User: The target is a bacterial nucleoside 2-deoxyribosyltransferase.

Target sequence: MSAKTTIFLSGGFKSDWQLKVINRYSEKFDFFNPRNHEIKEPHLYASWDIHYVRKCDILFAYMESTNPSGFGLMFELGMAYALNKTIILVDEKSHEDPVFAKYFKIAHQPSSNVFSNLEEAFLFLDKFV

Starting antibody Fv, numbered sequentially along each chain: VH: QVQLVQSGAELKKPGSSVKVSCKASGYTITSYFMNWVKQAPGQGLEWIGRIKPYYDIIHYNQDFKDKATLTVDKSTNTAYMELSSLRSEDTAVYYCARQTFAGPEDWGQGTLVTVSS VL: DIQMTQSPSTLSASVGDRVTITCKASENVFKFLSWYQQKPGKAPKLLIYGASNLQTGVPSRFSGSGSGTDFTLTISSLQPDDFATYYCGQNKRGLFTFGQGTKVEVK

Here is the predicted structure of the unmutated complex.
């Protein structure tokens, strides 16, 4: 059996979106979920996140309108781009907030695919498997 | 029903420019990547780039970033590709193609651009 | 850039033959691979997306397989309508590239 393609889940922790992605695709992909490591110290969980962004095949980044990821998503996305990873970006916030959109636009250009909601990204991933 | 209708054939002199149009119907052009593809006579397909206006995303094949300019007019639901500083090697059929998922899916009929002295 | 290499460049076949065309990527493209058919004077037509999924309206004699770097398009029983040029294409990072094409012609 060949190893499954691995996905790093980049996004906010205030919703259950990581579980929705994992529950839908656990038979097709392996996941690096930052919420699972339970590390509280910033320098230690940054090291964990850096390590696993380097290990993943796909970065799945979710800028949720009511659960924004802050600076971590941008850092992880930039690293994934420099390492030639496939980047899937779901950006719910830019169409609600023009000021945010101006500053977040740099995330769109390096992304392999950009979707406006999670369901569109699922339609794409469904075709992958 | 998705349709892409391209502008007619062009005969151009070296050093000039041309702007090829691709009018979309059956969907809103801003929400999907529009790809452009070159096919020189007797040759294979060569990807030029793609544009998704919803996020102002334009991706170019490095070989075309100084040759082609991709734009969209949202009010007419029309994509454009402009080729600058035309040379004989730019003679080709140029296609637009909508991408919803994996790559170009719905193709226009093609536009022949001929560059001759 | 991710390079896509097709084999063979030209293939002579008869109606009823099983036809196999291969496509090799210079790096892992997972299943982000599509197959296209083009007839002279016509636009390309999408046949297969995601390595193995048939596009709507494509006959079931077409099938795709593979993942990673090695991909195959198979026509189980060639029909007269299938004489054409076939291209693979990858879209792993949004910088699409095509293979050089495989012409399937009458033997």
């Amino acid at each position: 059996m060949s190893a499954k393609t691995t996905i790093f889940l980049s996004g906010g922790f205030k919703s259950d979106w990581q579980l929705k992605v994992i529950n839908r695709y656990s038979e097709k992909f392996d996941f690096f979920n930052p919420r699972n490591h339970e590390i509280k110290e910033p320098h230690l969980y940054a090291s964990w996140d850096i390590h696993y962004v380097r290990k993943c095949d796909i970065l799945f980044a979710y800028m949720e309108s009511t659960n924004p990821s802050g600076f971590g998503l941008m850092f992880e996305l930039g690293m994934a781009y420099a390492l030639n990873k496939t980047i899937i970006l779901v950006d719910e916030k830019s169409h609600e907030d023009p000021v945010f959109a101006k500053y977040f636009k740099i995330a769109h250009q390096p992304s392999s695919n950009v979707f406006s909601n999670l369901e569109e990204a699922f339609l794409f991933l469904d075709k992958f498997v | 029903q998705v349709q892409l209708v391209q502008s007619g054939a062009e005969l151009k002199k070296p050093g000039s420019s041309v702007k090829v149009s691709c009018k979309a119907s059956g969907y809103t052009i801003t929400s999907y990547f529009m790809n452009w593809v070159k096919q020189a006579p007797g040759q294979g397909l060569e990807w030029i780039g793609r544009i998704k206006p919803y996020y102002d995303i334009i991706h170019y094949n490095q070989d075309f970033k100084d040759k082609a300019t991709l734009t969209v007019d949202k009010s007419t639901n029309t994509a454009y590709m402009e080729l600058s500083s035309l040379r004989s090697e730019d003679t080709a059929v140029y296609y637009c193609a909508r991408q919803t998922f994996a790559g170009p899916e719905d193709w226009g009929q093609g536009t022949l651009v001929t560059v001759s002295s | 850039d991710i390079q896509m290499t097709q084999s063979p460049s030209t293939l002579s076949a008869s109606v009823g033959d099983r036809v196999t065309i291969t496509c090799k990527a210079s790096e892992n493209v997972f299943k982000f691979l599509s197959w296209y058919q083009q007839k002279p004077g016509k636009a390309p037509k999408l046949l297969i997306y995601g390595a193995s999924n048939l596009q709507t309206g494509v006959p079931s004699r077409f099938s795709g397989s593979g993942s990673g770097t090695d991909f195959t398009l198979t026509i189980s029983s060639l029909q007269p309508d299938d004489f054409a040029t076939y291209y693979c294409g990858q879209n792993k990072r949004g910088l699409f590239t095509f293979g050089q094409g495989t012409k399937v012609e009458v033997k």

Model: All structures and outcomes here are computed, and no statement about binding has been checked by experiment.

User: What does light R93K do?

Model: Light R93, in CDR-L3, lies against target loop residues N84 and K85 and hydrogen-bonds to the N84 backbone. Lysine is predicted to be severely damaging. The mutant cannot be placed reliably on the target, so its contacts are unknown. The charge is preserved, which suggests that arginine's reach or flat guanidinium group matters.

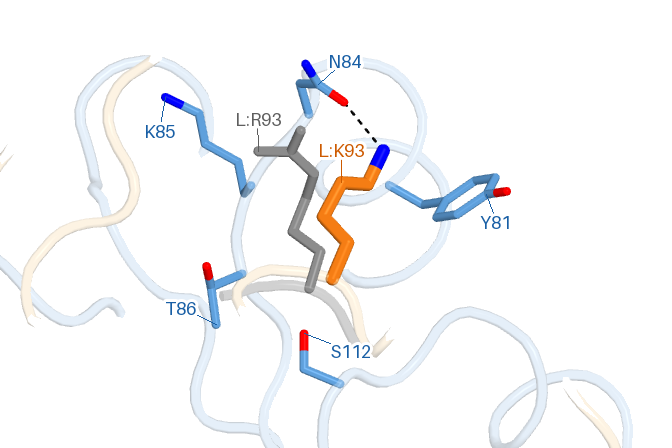
Light R93K near target N84, K85 and T86, with the old side chain gray, the new one orange and target residues blue. These views use one predicted model apiece and draw its polar contacts as dashes; the text counts only contacts that most of the models share.

User: And heavy I57T?

Model: Heavy I57, in CDR-H2, rests against target H108 and V114. This mutant is expected to be a much weaker binder, and no dependable bound structure emerges. Threonine keeps the branching but is smaller and polar, so it probably covers this patch poorly.

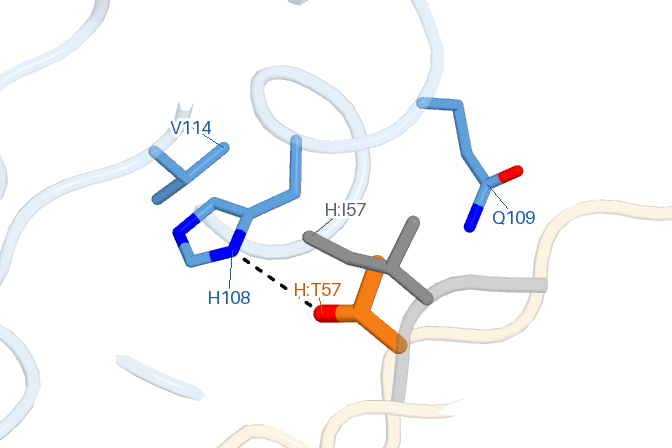
Heavy I57T with target H108, Q109 and V114.

User: What about light K31L?

Model: Light K31, in CDR-L1, only grazes F128 and V129 at the target's C-terminus. The substitution is predicted to be advantageous, and the mutant becomes the running best. Leucine settles against target F128, whose aromatic ring likely suits a nonpolar neighbor better than a charged one.

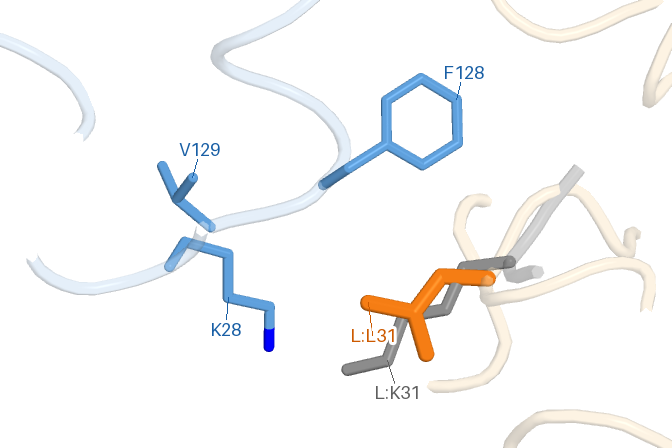
Light K31L with target K28, F128 and V129.

User: How does light F30H fare next door?

Model: Light F30 contacts target T5 and D57. Histidine is predicted to be tolerated, with no clear gain, so phenylalanine stays. The new ring keeps the D57 contact and loses T5. These polar loop residues apparently accept either ring.

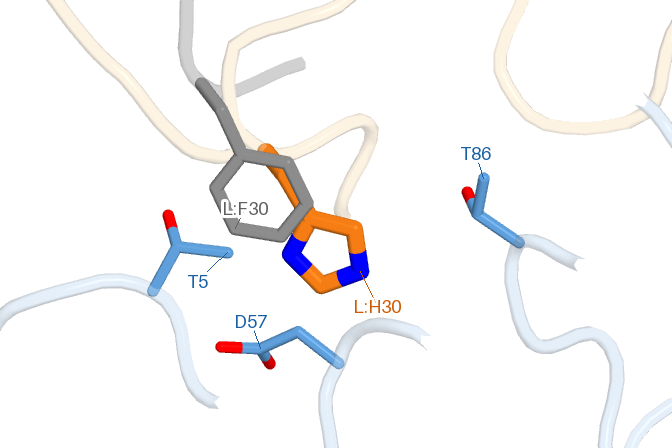
Light F30H with target T5, D57 and T86.

User: What happens with heavy D56Y?

Model: Heavy D56, in CDR-H2, forms a salt bridge with target K105. Predicted binding is about unchanged, and the running best stands. Tyrosine gives up the bridge and only brushes target Q109, while heavy Y55 loses its contacts with target D91 and its hydrogen bond to the F115 backbone. The salt bridge therefore seems dispensable.

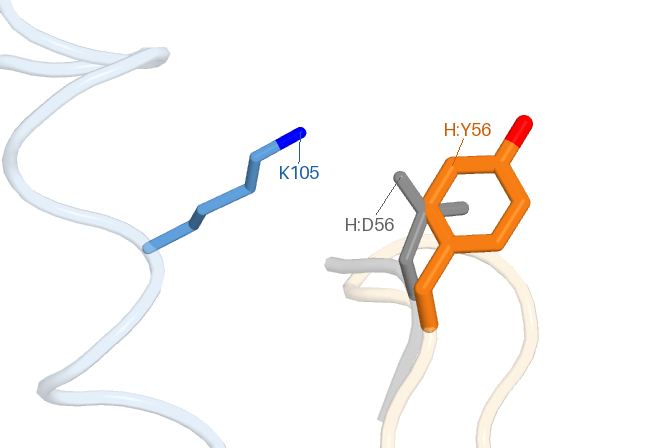
Heavy D56Y with target K105.

User: And light R93N?

Model: Here the arginine that lies along target N84 and K85 and bonds to the N84 backbone becomes a short, neutral amide. The mutant is expected to be a weaker binder than the running best. Asparagine makes only glancing contact with target N84 and S112, and heavy Y55 loses its bond to the target F115 backbone. The side chain is probably too short to stand in for arginine.

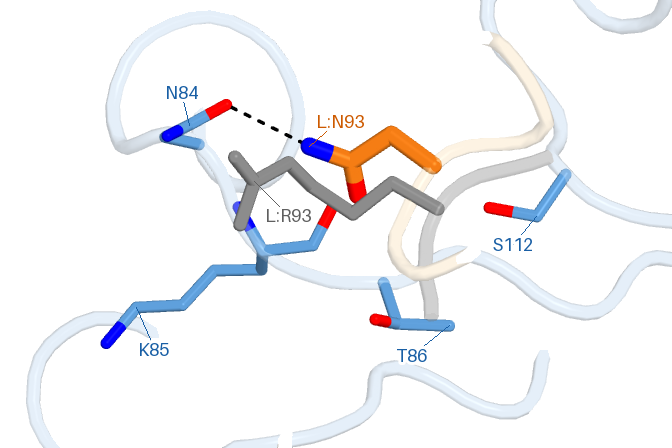
Light R93N with target N84, K85, T86 and S112.

User: What does light Y49W do?

Model: Light Y49 is a framework residue that leans on K127 in the target's last helix. Tryptophan is predicted to be highly damaging, leaving no trustworthy model of the complex. The larger ring may not fit, or the hydroxyl may be missed, but there are no contacts to settle the matter.

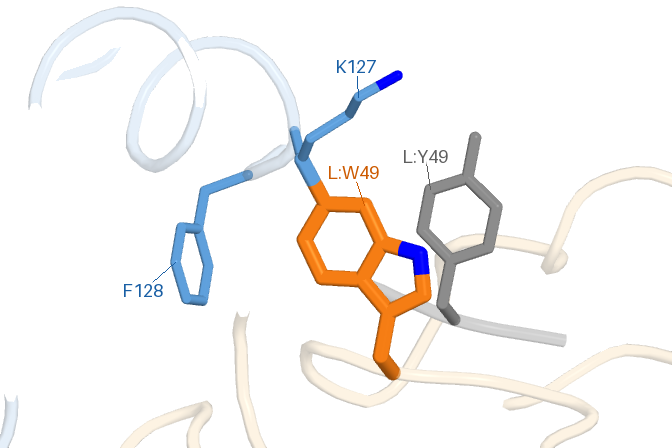
Light Y49W with target K127 and F128.

User: What about light R93K now that light L31 is present?

Model: The arginine still contacts target N84 and K85 and bonds to the N84 backbone. Lysine is again predicted to be damaging, though by a smaller margin. This time it can be placed: it touches and hydrogen-bonds to N84 but loses K85 and the backbone bond, and heavy Y55 loses its bond to the target F115 backbone. Together with asparagine, this suggests that neither charge nor a polar tip alone reproduces arginine's fit.

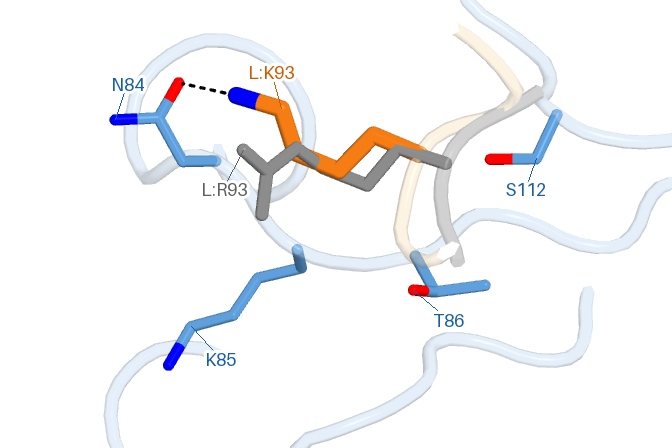
Light R93K with target N84, K85, T86 and S112.

User: And its neighbor, light G94T?

Model: Light G94 has no side chain and scarcely meets target S112. The mutant is expected to be a stronger binder and takes over as the running best, carrying light K31L/G94T. Threonine rests against target P110, plausibly filling space that glycine leaves empty. Light R93 also gains a hydrogen bond to target N84, while heavy R50 loses its bond to the target S112 backbone.

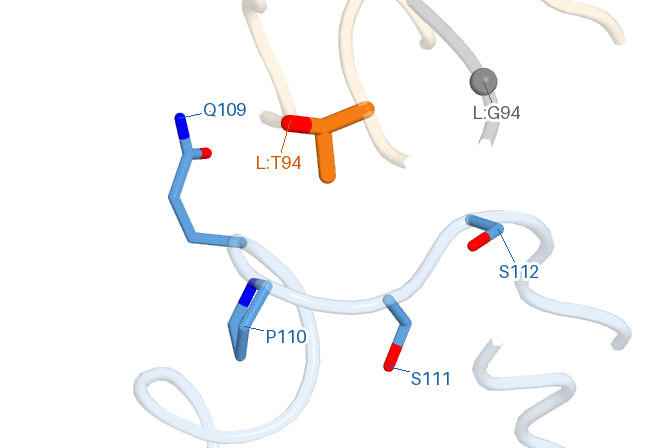
Light G94T with target Q109, P110, S111 and S112.

User: How about heavy D56P?

Model: This replaces the aspartate that pairs with target K105. Proline is predicted to be damaging and is not kept. It lightly touches target Q109, heavy Y55 loses its bond to the target F115 backbone, and light K92 and R93 lose hydrogen bonds to target N84. Since tyrosine also breaks the salt bridge and is tolerated, the likelier cause is proline's constraint on the CDR-H2 backbone.

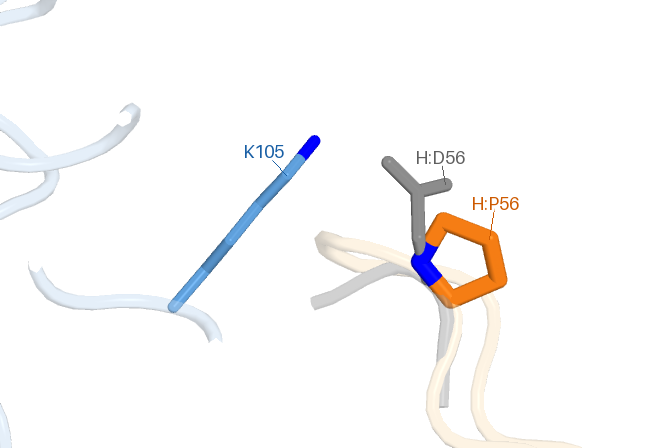
Heavy D56P with target K105.

User: What does light F30H do with light T94 in place?

Model: In this background, light F30 contacts just target D57. The substitution is once more predicted to be tolerated, and the running best is unchanged. Histidine holds the same contact, and heavy K52 gains a hydrogen bond to target N113 with no evident net benefit. The position seems indifferent to the ring's polarity.

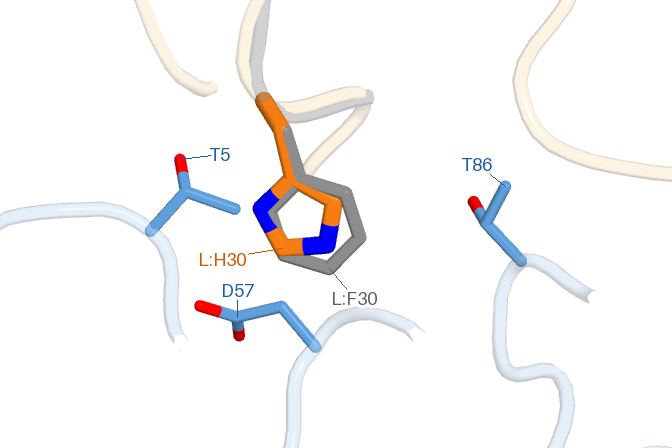
Light F30H with target T5, D57 and T86.

User: And heavy F101Q?

Model: Heavy F101, in CDR-H3, sits against target F124 and K127. Glutamine is expected to give a weaker binder. It reaches the same residues, and light F32 gains contact with target F124, so the contacts alone do not explain the drop. A polar amide is probably a poorer match than a phenyl ring for F124 and the hydrocarbon stem of K127.

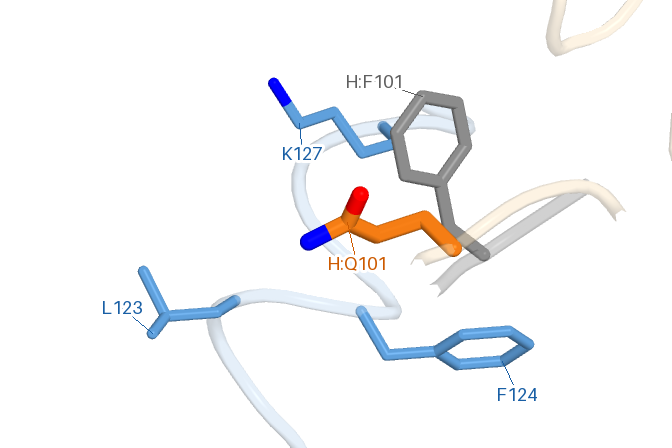
Heavy F101Q with target L123, F124 and K127.

User: What happens with light F96W?

Model: Light F96, in CDR-L3, has no consistent contact with the target. The substitution is predicted to be neutral and is not carried forward. Tryptophan makes no lasting contact either, but the heavy chain's interactions shift. Heavy R50 regains its bond to the target S112 backbone, heavy Y55 meets target S94, and heavy H59 leans on target Q109. Meanwhile the heavy D56 salt bridge and the heavy Y55 bond to the target F115 backbone disappear. These changes may simply cancel.

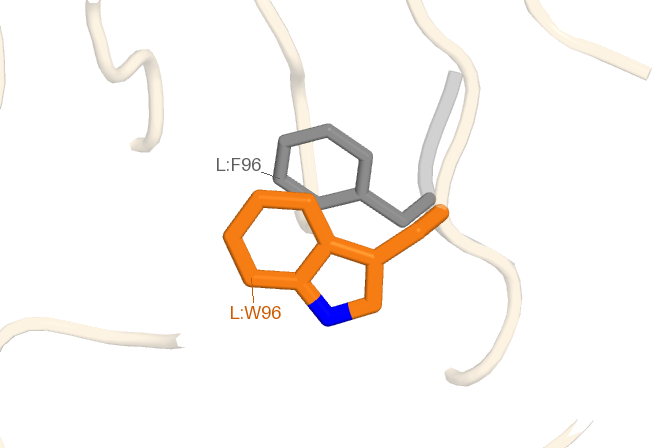
Light F96W, with no target residue near enough to be drawn.

User: What about heavy H59Q?

Model: Heavy H59, in CDR-H2, hydrogen-bonds to the backbone of target Q109. The mutant is expected to be a far weaker binder than the running best. Glutamine makes the same bond, so the contacts leave the loss unexplained. Histidine's rigid ring may provide a fit that a flexible amide cannot.

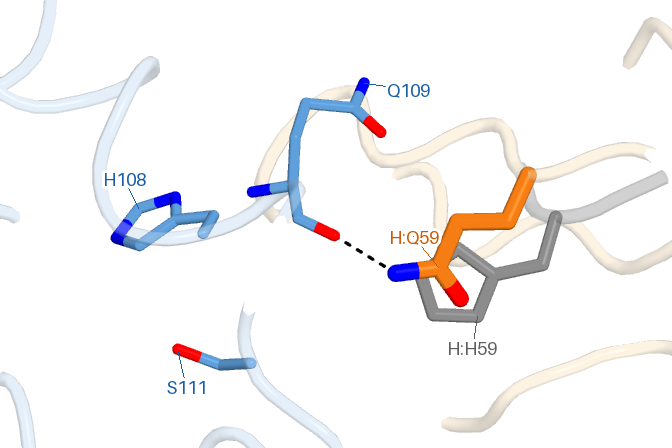
Heavy H59Q with target H108, Q109 and S111.

User: And heavy I58Y?

Model: Heavy I58 hydrogen-bonds to target Q109 through its own backbone. Tyrosine is predicted to be advantageous, making this mutant the running best. The backbone bond persists, and the gains appear elsewhere: heavy F33 contacts target N113, and heavy K52 hydrogen-bonds to it. Heavy Y55 now rests against target F115 instead of bonding to its backbone. The benefit is probably indirect, perhaps from the way CDR-H2 sits.

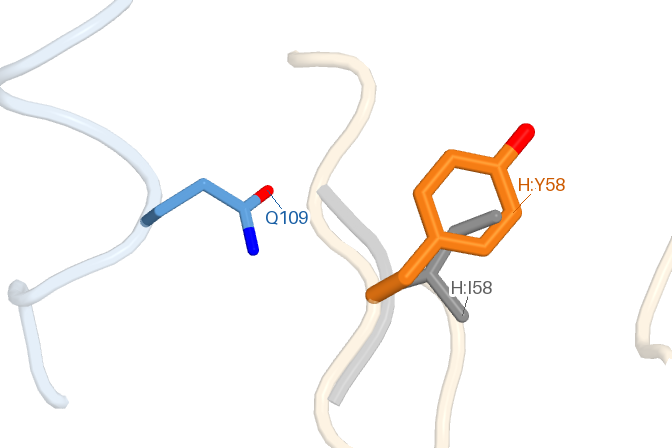
Heavy I58Y with target Q109.

User: Which design is best overall?

Model: It combines light K31L/G94T with heavy I58Y. It is expected to be a much stronger binder than the starting antibody, and its interface is modelled with confidence.

Final sequences: VH: QVQLVQSGAELKKPGSSVKVSCKASGYTITSYFMNWVKQAPGQGLEWIGRIKPYYDIYHYNQDFKDKATLTVDKSTNTAYMELSSLRSEDTAVYYCARQTFAGPEDWGQGTLVTVSS VL: DIQMTQSPSTLSASVGDRVTITCKASENVFLFLSWYQQKPGKAPKLLIYGASNLQTGVPSRFSGSGSGTDFTLTISSLQPDDFATYYCGQNKRTLFTFGQGTKVEVK

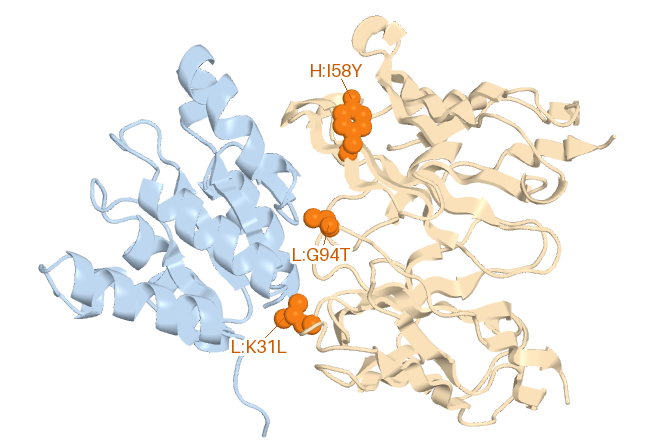
The final complex, with the target pale blue, the binder pale orange and side chains that differ from the start as orange spheres.

User: What does this target want from a binder?

Model: The predictions favor nonpolar and aromatic side chains along the target's last helix: heavy F101 against F124 and K127, light Y49 against K127, and light L31 against F128. Light F32 also contacts target F128, I58 and T86, though its importance is untested.

Around target H108 to S116, they favor hydrophobic isoleucine at heavy 57, tyrosine at heavy 58, histidine at heavy 59, and threonine over glycine at light 94, against P110. Heavy K52, Y54 and Y55 add hydrogen bonds but are not varied. At the target's N84 loop, arginine is preferred at light 93. There is some freedom for histidine at light 30, tyrosine at heavy 56 and tryptophan at light 96.

The predictions argue against the smaller polar residues tried at heavy 57 and 101, proline at heavy 56, tryptophan at light 49, and lysine or asparagine at light 93. They also disfavor glutamine at heavy 59, where keeping a hydrogen bond is not enough to keep the predicted binding.